User: How does an antibody grip a surface where acidic loops and exposed backbone lie beside helices with few nonpolar side chains? The target is a tyrosine specific protein phosphatases domain-containing protein from unclassified Caudoviricetes.

Target sequence: MSIVSVKVTRKRKGVIYVPRGVGCAVNPGTNLISIEYNRADNYGIDDGVNVFEIDGFDNPINSRNAELVEWVKACNGENIVVHCEMGMKRSKQVALWIIEHFGYHMMDTIEFQRPGDGNWVRYNRYRSGE

Starting Fv: VH: EVQLVESGGGLVQPGGSLRLSCAASGYTLSFFPMHWVRQAPGKGLEWVGYNYLSRGKTNYNEKFKGRFTISSDKSKNTAYLQMNSLRAEDTAVYYCSRNGPGRSLDYWGQGTLVTVSS VL: DIQMTQSPSSLSASVGDRVTITCRASQAISSYLAWYQQKPGKAPKLLIYSADDLQTGVPSRFSGSGSGTDFTLTISSLQPEDFATYYCQEGYSTPLTFGQGTKVEIK

Backbone model:
Amino acid sequence: MSIVSVKVTRKRKGVIYVPRGVGCAVNPGTNLISIEYNRADNYGIDDGVNVFEIDGFDNPINSRNAELVEWVKACNGENIVVHCEMGMKRSKQVALWIIEHFGYHMMDTIEFQRPGDGNWVRYNRYRSGE
Amino acid sequence: EVQLVESGGGLVQPGGSLRLSCAASGYTLSFFPMHWVRQAPGKGLEWVGYNYLSRGKTNYNEKFKGRFTISSDKSKNTAYLQMNSLRAEDTAVYYCSRNGPGRSLDYWGQGTLVTVSS
Amino acid sequence: DIQMTQSPSSLSASVGDRVTITCRASQAISSYLAWYQQKPGKAPKLLIYSADDLQTGVPSRFSGSGSGTDFTLTISSLQPEDFATYYCQEGYSTPLTFGQGTKVEIK
Repeated sequence: MSIVSVKVTRKRKGVIYVPRGVGCAVNPGTNLISIEYNRADNYGIDDGVNVFEIDGFDNPINSRNAELVEWVKACNGENIVVHCEMGMKRSKQVALWIIEHFGYHMMDTIEFQRPGDGNWVRYNRYRSGE
Repeated sequence: EVQLVESGGGLVQPGGSLRLSCAASGYTLSFFPMHWVRQAPGKGLEWVGYNYLSRGKTNYNEKFKGRFTISSDKSKNTAYLQMNSLRAEDTAVYYCSRNGPGRSLDYWGQGTLVTVSS
Repeated sequence: DIQMTQSPSSLSASVGDRVTITCRASQAISSYLAWYQQKPGKAPKLLIYSADDLQTGVPSRFSGSGSGTDFTLTISSLQPEDFATYYCQEGYSTPLTFGQGTKVEIK
């Protein structure tokens, strides 16, 4: 679905967890936490995306906590997108942890430009015709 | 709190080499692409390339055809621009800058001047 | 490679004036357009990213608009500290390219 929407991206300490396909399509400069069994390069994520990779075989919070904390701090209050390779349970877990420990808030939507045609697309977590 | 400081500029003869450094503080350099941009005296801005250390990616403006090499040292939180076979036209202020949204360049160093002259 | 053409090359305006600078891309670049301010002897400073998003710490009198090939930077009420050269830059593809600059002089 193609939506012409307001392209407003502000530094608001927002975090959102999204389906794999949405996470793979985020635009350059987006801060993405990618929980996957393979490297982010294998999913076609743009080279300009700031990616923190979590091994899908690891517990995302316990095994990389210190490095993840450093990465989140380096985002400097910019919005963060989280996706995982399968489902959204782990990405939700990580998003909630960021909210709890860094004072972020959960976003309902994210906007990105679709590769190929450049049309703006809006993903909504509640995905229901509005 | 993000700061970028370039160093290593100076006077060099044509055909010479020079290595510029960009020391980053206030964040971990490897997490974001680091760009190099130059500006000849009285001229506009020209993109040189970037290195994205954590993803193992480096990308160059084709204009420099292997004369320039961009790298980073994670342990020193520092990016480098190695310039070889320098020409008079390479005279410029060289900036490092951090990758931001939409490949904007959101933080810049103050630049270091490279002068290529006989 | 994408060419970015700014207009005008220079302008003179009075404090309080509304100033408009345009930037045209040689091909569609979606909204991957940034604006920078540069004062003599200083590094560029990011003002606007993604065509219309204001960078943190930049005064609200600066705004951006556009998508595709045609983009505009607007200063709603020019201040003495806005005397500078302004650049647009596309982030759509490598090599990243900049416009040639617009020098804003205060009358």

Expert: It has to replace the water it strips from polar groups with suitable partners. Every structure and binding outcome here is calculated, and none is measured. Numbering is sequential along each chain; H: and L: mark the antibody's heavy and light chains, and target residues have no prefix.

User: H:F32 rests against N50 and A74, while L:D53 grazes K7. What about F to E at position H:32 with D to N at L:53?

Expert: This mutant is predicted to impair binding and has no reliable pose. Burying a carboxylate in the ring's place may be costly, though either replacement could contribute.

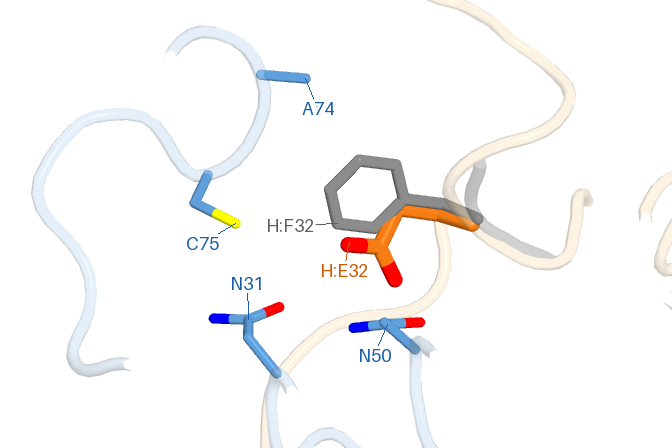
F to E at H:32, overlaid on the earlier pose near N50 and A74, with the old side chain gray, the new orange and target residues blue. Each close-up shows one of several predicted models, with close polar atoms joined by dashes; the discussion ignores those that don't recur across predictions.

User: And F to Y at H:31 with S to H at H:54? The ring lies against E70 and W71; the serine brushes R39.

Expert: The pair underperforms in silico. Its placement is uncertain, so crowding by the larger side chains is only a guess.

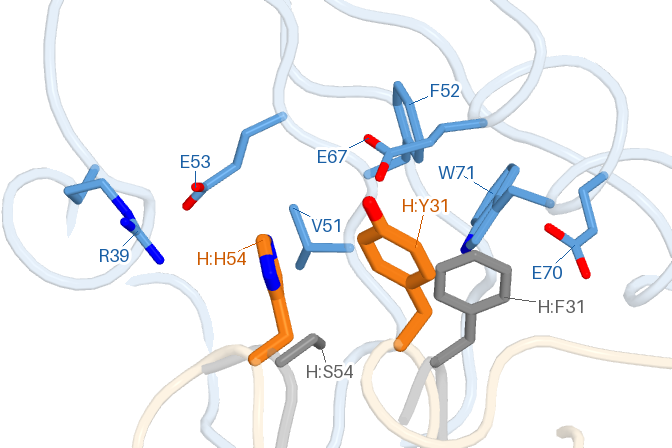
F to Y at H:31 and S to H at H:54, with R39, E70 and W71.

User: Suppose F to I at H:32, by N50 and A74, accompanies Y to D at L:32, where tyrosine hydrogen-bonds to N27 and touches P28?

Expert: Expect a weaker binder. No dependable pose emerges, and with two rings removed together, neither loss can be singled out.

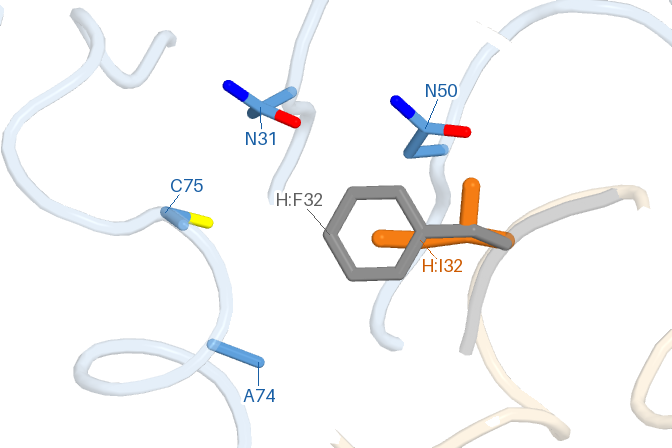
F to I at H:32, overlaid on the earlier pose near N50 and A74.

User: H:T28 hydrogen-bonds to E70, and H:P101 skims G29. What do T to R at H:28 and P to I at H:101 do?

Expert: They are predicted to stabilize the complex, making this mutant the current lead. H:R28 forms a salt bridge with E70, H:I101 leans on E78, and H:F31 gains contact with E67. Charge pairing and added packing may both help.

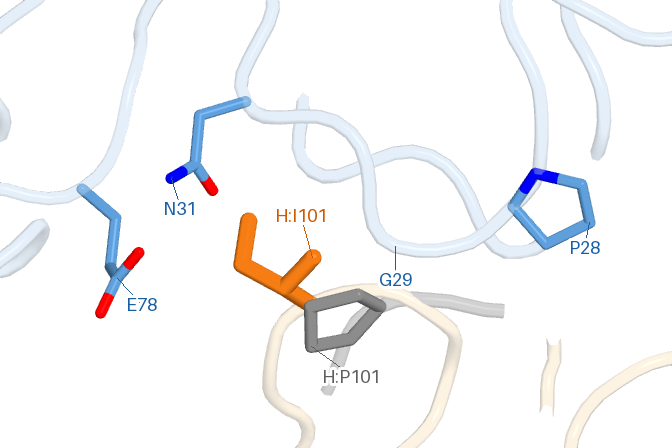
P to I at H:101, with G29 and E78.

User: What of Y to R at both L:32 and L:92? The first bonds to N27; the second has no lasting contact.

Expert: Binding is predicted to be greatly impaired, with no convincing pose. Evidently the target's acidity does not guarantee a welcome for arginine.

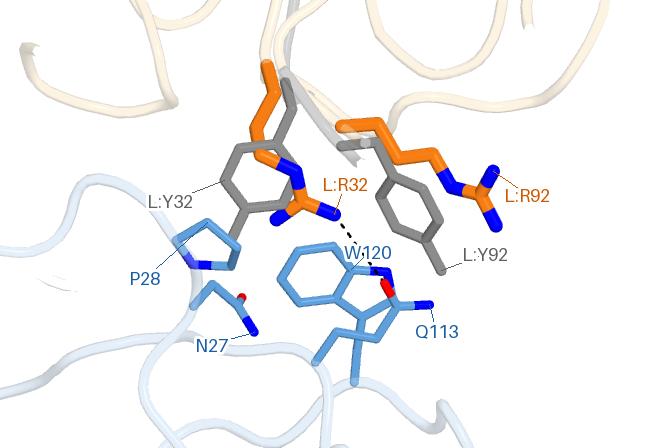
Y to R at L:32 and L:92, with N27, P28, Q113 and W120.

User: H:R98 hydrogen-bonds to the backbone of A74. How does R to Y at H:98 fare alone?

Expert: It underperforms badly in silico and yields no trustworthy pose. A rigid ring probably cannot reproduce arginine's flexible reach to that backbone.

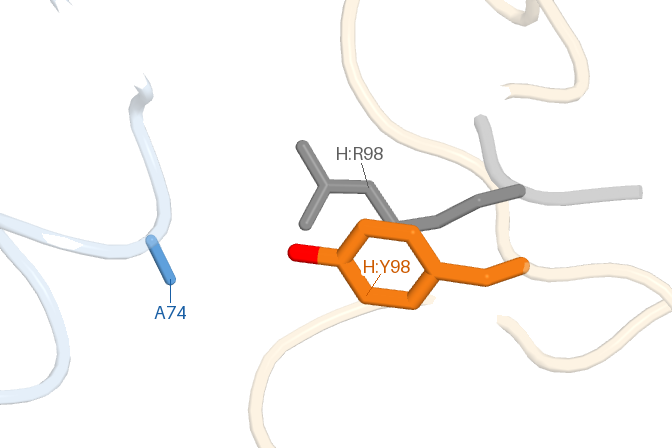
R to Y at H:98, with A74.

User: And F to P at H:32, whose ring now touches N50, A74 and C75?

Expert: That is expected to be a much weaker binder, with no settled pose. Proline removes the broad packing face and constrains the loop; either could explain it.

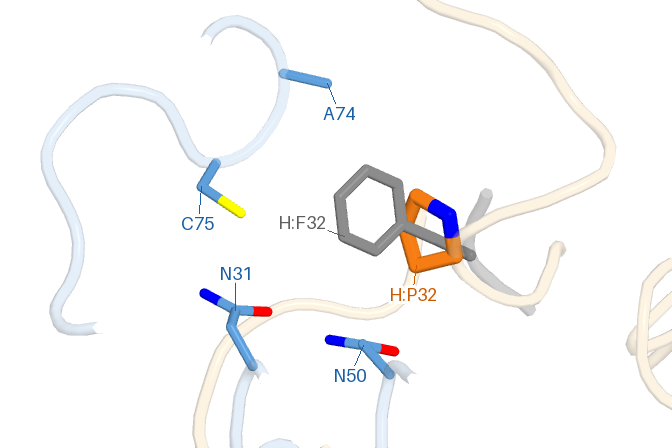
F to P at H:32, overlaid on the earlier pose near N50, A74 and C75.

User: What about Y to L at L:92, where tyrosine makes no steady contact?

Expert: This replacement is predicted to improve binding and joins the current lead. L:L92 settles against P115, plausibly because a compact aliphatic group suits proline's nonpolar ring.

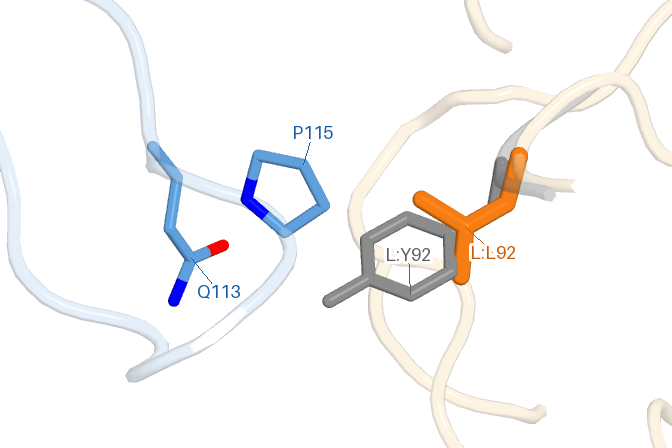
Y to L at L:92, with Q113 and P115.

User: Consider Y to S at H:27, which grazes A74, with F to W at H:32, against N50, A74 and C75.

Expert: The prediction is a sharply destabilized complex, without a credible pose. Tryptophan may be too bulky, or the loop may miss its tyrosine.

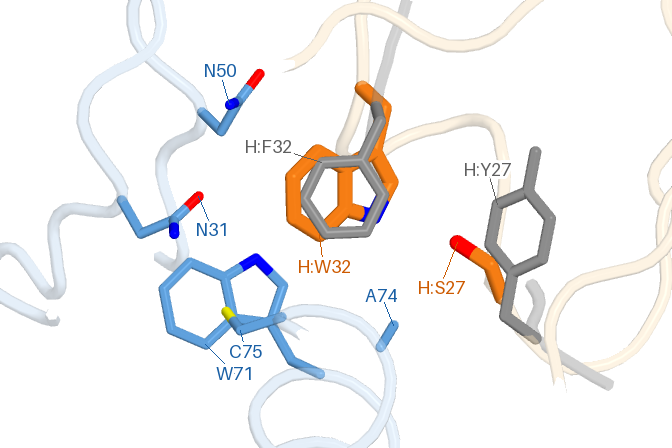
Y to S at H:27 and F to W at H:32, with N50, W71, A74 and C75.

User: L:D52 and L:D53 both form salt bridges with K11. What follows from D to P at L:52 and D to Y at L:53?

Expert: The mutant underperforms in silico. Both new residues touch V8, and the tyrosine also meets T9 and R10. This packing apparently fails to repay the lost charge pairs.

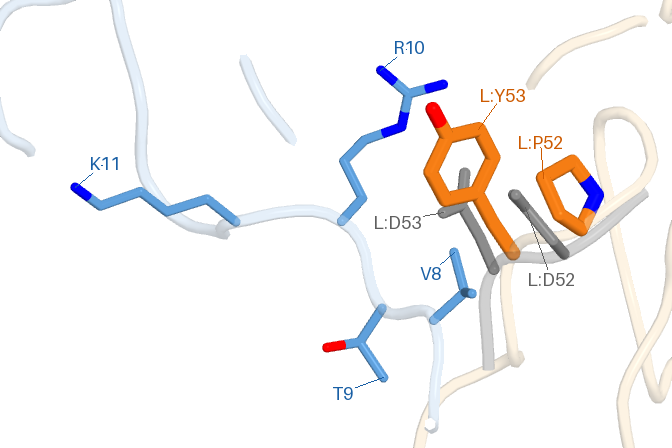
D to P at L:52 and D to Y at L:53, with V8, T9, R10 and K11.

User: Take F to M at H:31 with Y to N at H:52. The phenylalanine spans E67, E70, W71 and A74; the tyrosine bonds to the V49 and V51 backbone.

Expert: Together they are predicted to impair binding. Methionine retains only E70 and W71, asparagine bonds to the D47 and V49 backbone, and H:R55 loses its D41 salt bridge. Reduced coverage and a disturbed neighbour could both matter.

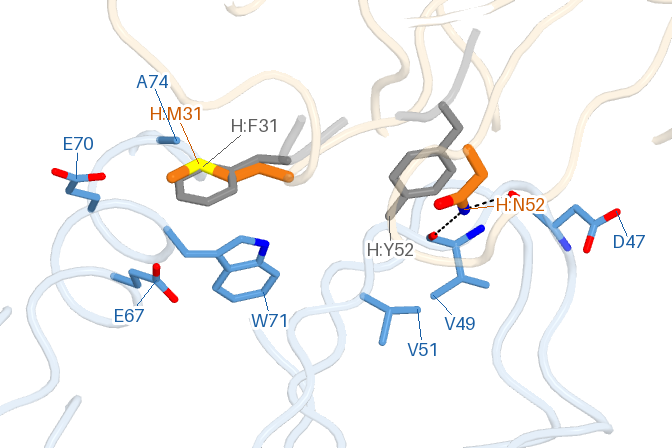
F to M at H:31 and Y to N at H:52, with D47, V49, V51, E70 and W71.

User: How about Y to N at L:32, which contacts N27 and P28, plus Y to K at framework position L:49, which hydrogen-bonds to E78?

Expert: This mutant outperforms in silico and becomes the current lead. L:N32 only brushes P28, while L:K49 makes a salt bridge with E78. That pairing may outweigh the lysine's closeness to R12. The L:32 ring is dispensable, at least in this combination.

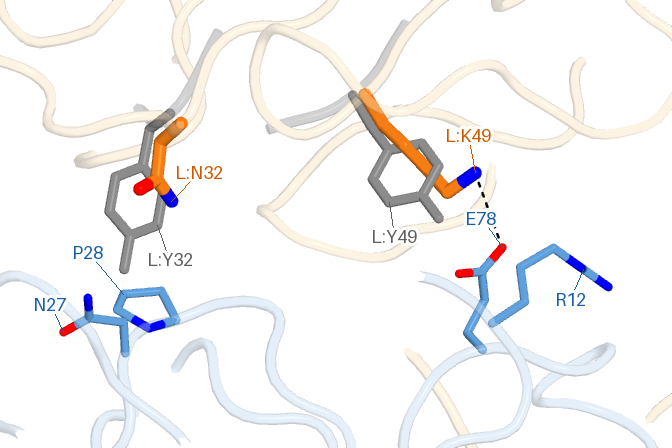
Y to N at L:32 and Y to K at L:49, with R12, N27, P28 and E78.

User: H:P33 skims N50, and H:R98 holds the A74 backbone. What happens with P to S at H:33 and R to I at H:98?

Expert: A weaker binder is expected. Neither new residue keeps a steady contact, and H:R103 loses its D46 salt bridge. As with tyrosine at H:98, the missing backbone bond is a plausible cause.

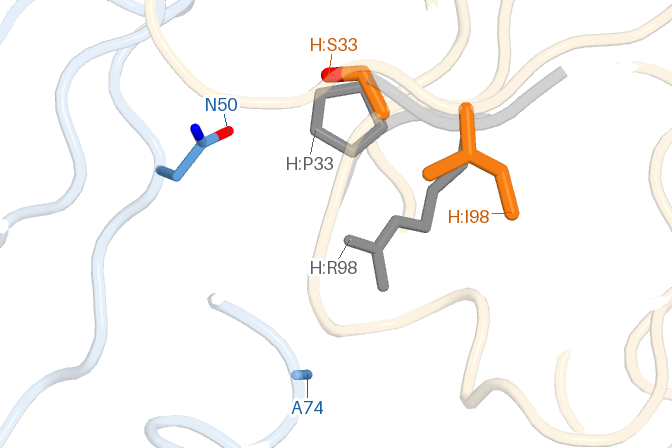
P to S at H:33 and R to I at H:98, with N50 and A74.

User: And Y to M at H:27, just touching A74, with D to Y at L:53, which lies against K11 and near E78?

Expert: They are predicted to destabilize the complex severely. Methionine still grazes A74, and L:Y53 meets R10 and hydrogen-bonds to E78. However, H:F32, H:Y52 and H:G102 each lose a contact, hinting at a shifted fit; the local changes explain little.

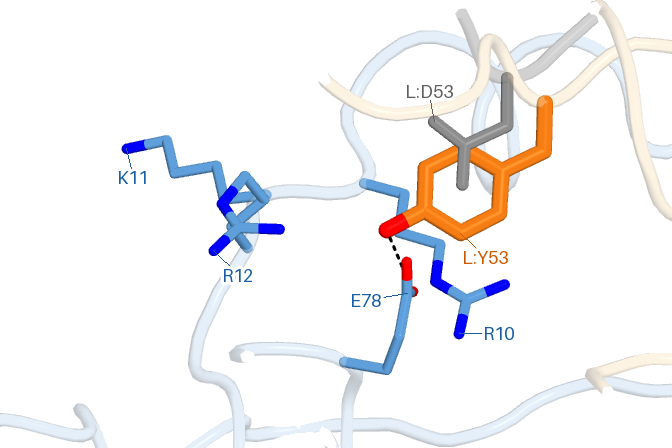
D to Y at L:53, with R10, K11, R12 and E78.

User: H:R28 pairs with E70; H:Y52 bonds to the V49 and V51 backbone and touches N50. What about R to I at H:28 with Y to H at H:52?

Expert: In silico, the pair underperforms by a wide margin. Isoleucine merely rests on E70, and histidine hardly reaches D47, V49, N50 or V51. Losing a salt bridge and backbone bonds together likely accounts for it.

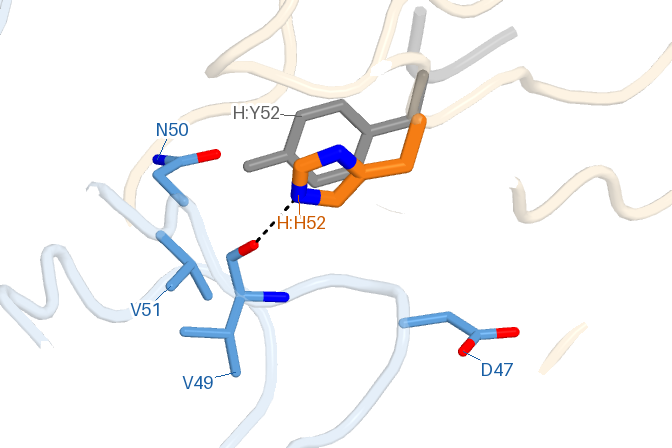
Y to H at H:52, with D47, V49, N50 and V51.

User: H:Y50 grazes D47, while H:R103 touches P28 and pairs with D46. What do Y to F at H:50 and R to I at H:103 give?

Expert: The mutant is expected to be a stronger binder and becomes the current lead. H:F50 lies against D47, H:I103 covers P28 and G48, and H:N59 and H:N99 gain hydrogen bonds to D47 and the G48 backbone. A closer fit may compensate for the lost salt bridges from H:R103 to D46 and H:K57 to D47.

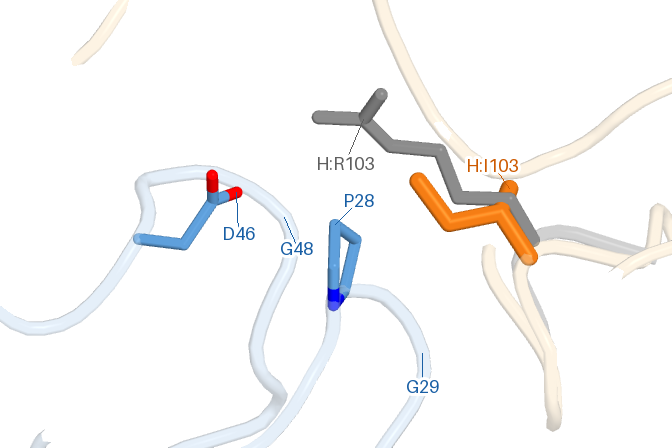
R to I at H:103, with P28, G29, D46 and G48.

User: Which design is best overall?

Expert: That one, predicted to bind far better than the start, with a confidently modelled interface. It carries H:R28, H:F50, H:I101, H:I103, L:N32, L:K49 and L:L92.

Final Fv: VH: EVQLVESGGGLVQPGGSLRLSCAASGYRLSFFPMHWVRQAPGKGLEWVGFNYLSRGKTNYNEKFKGRFTISSDKSKNTAYLQMNSLRAEDTAVYYCSRNGIGISLDYWGQGTLVTVSS VL: DIQMTQSPSSLSASVGDRVTITCRASQAISSNLAWYQQKPGKAPKLLIKSADDLQTGVPSRFSGSGSGTDFTLTISSLQPEDFATYYCQEGLSTPLTFGQGTKVEIK

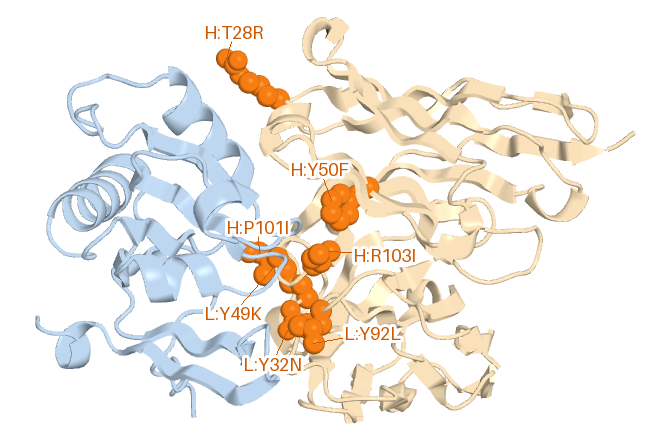
The final complex, with the target pale blue, the binder pale orange and changed side chains as orange spheres.

User: So what does this target want?

Expert: The predictions favor phenylalanines at H:31 and H:32 against the helix running from E67 to A74, and backbone hydrogen bonds from H:Y52, H:R55 and H:R98. They favor specifically placed charges: H:R28 by E70, H:R55 by D41, L:K49 by E78, and aspartates at L:52 and L:53 by K11 and R12. Nonpolar side chains suit H:50, H:101, H:103 and L:92, although the L:92 contact with P115 is absent from the final model.

They disfavor replacing H:F32 or H:R98, shortening H:Y52, removing H:Y27, giving up the light-chain aspartates, and putting arginine at L:32 and L:92 together. Most of these preferences rest on paired replacements; only the effects of proline at H:32, tyrosine at H:98 and leucine at L:92 are isolated.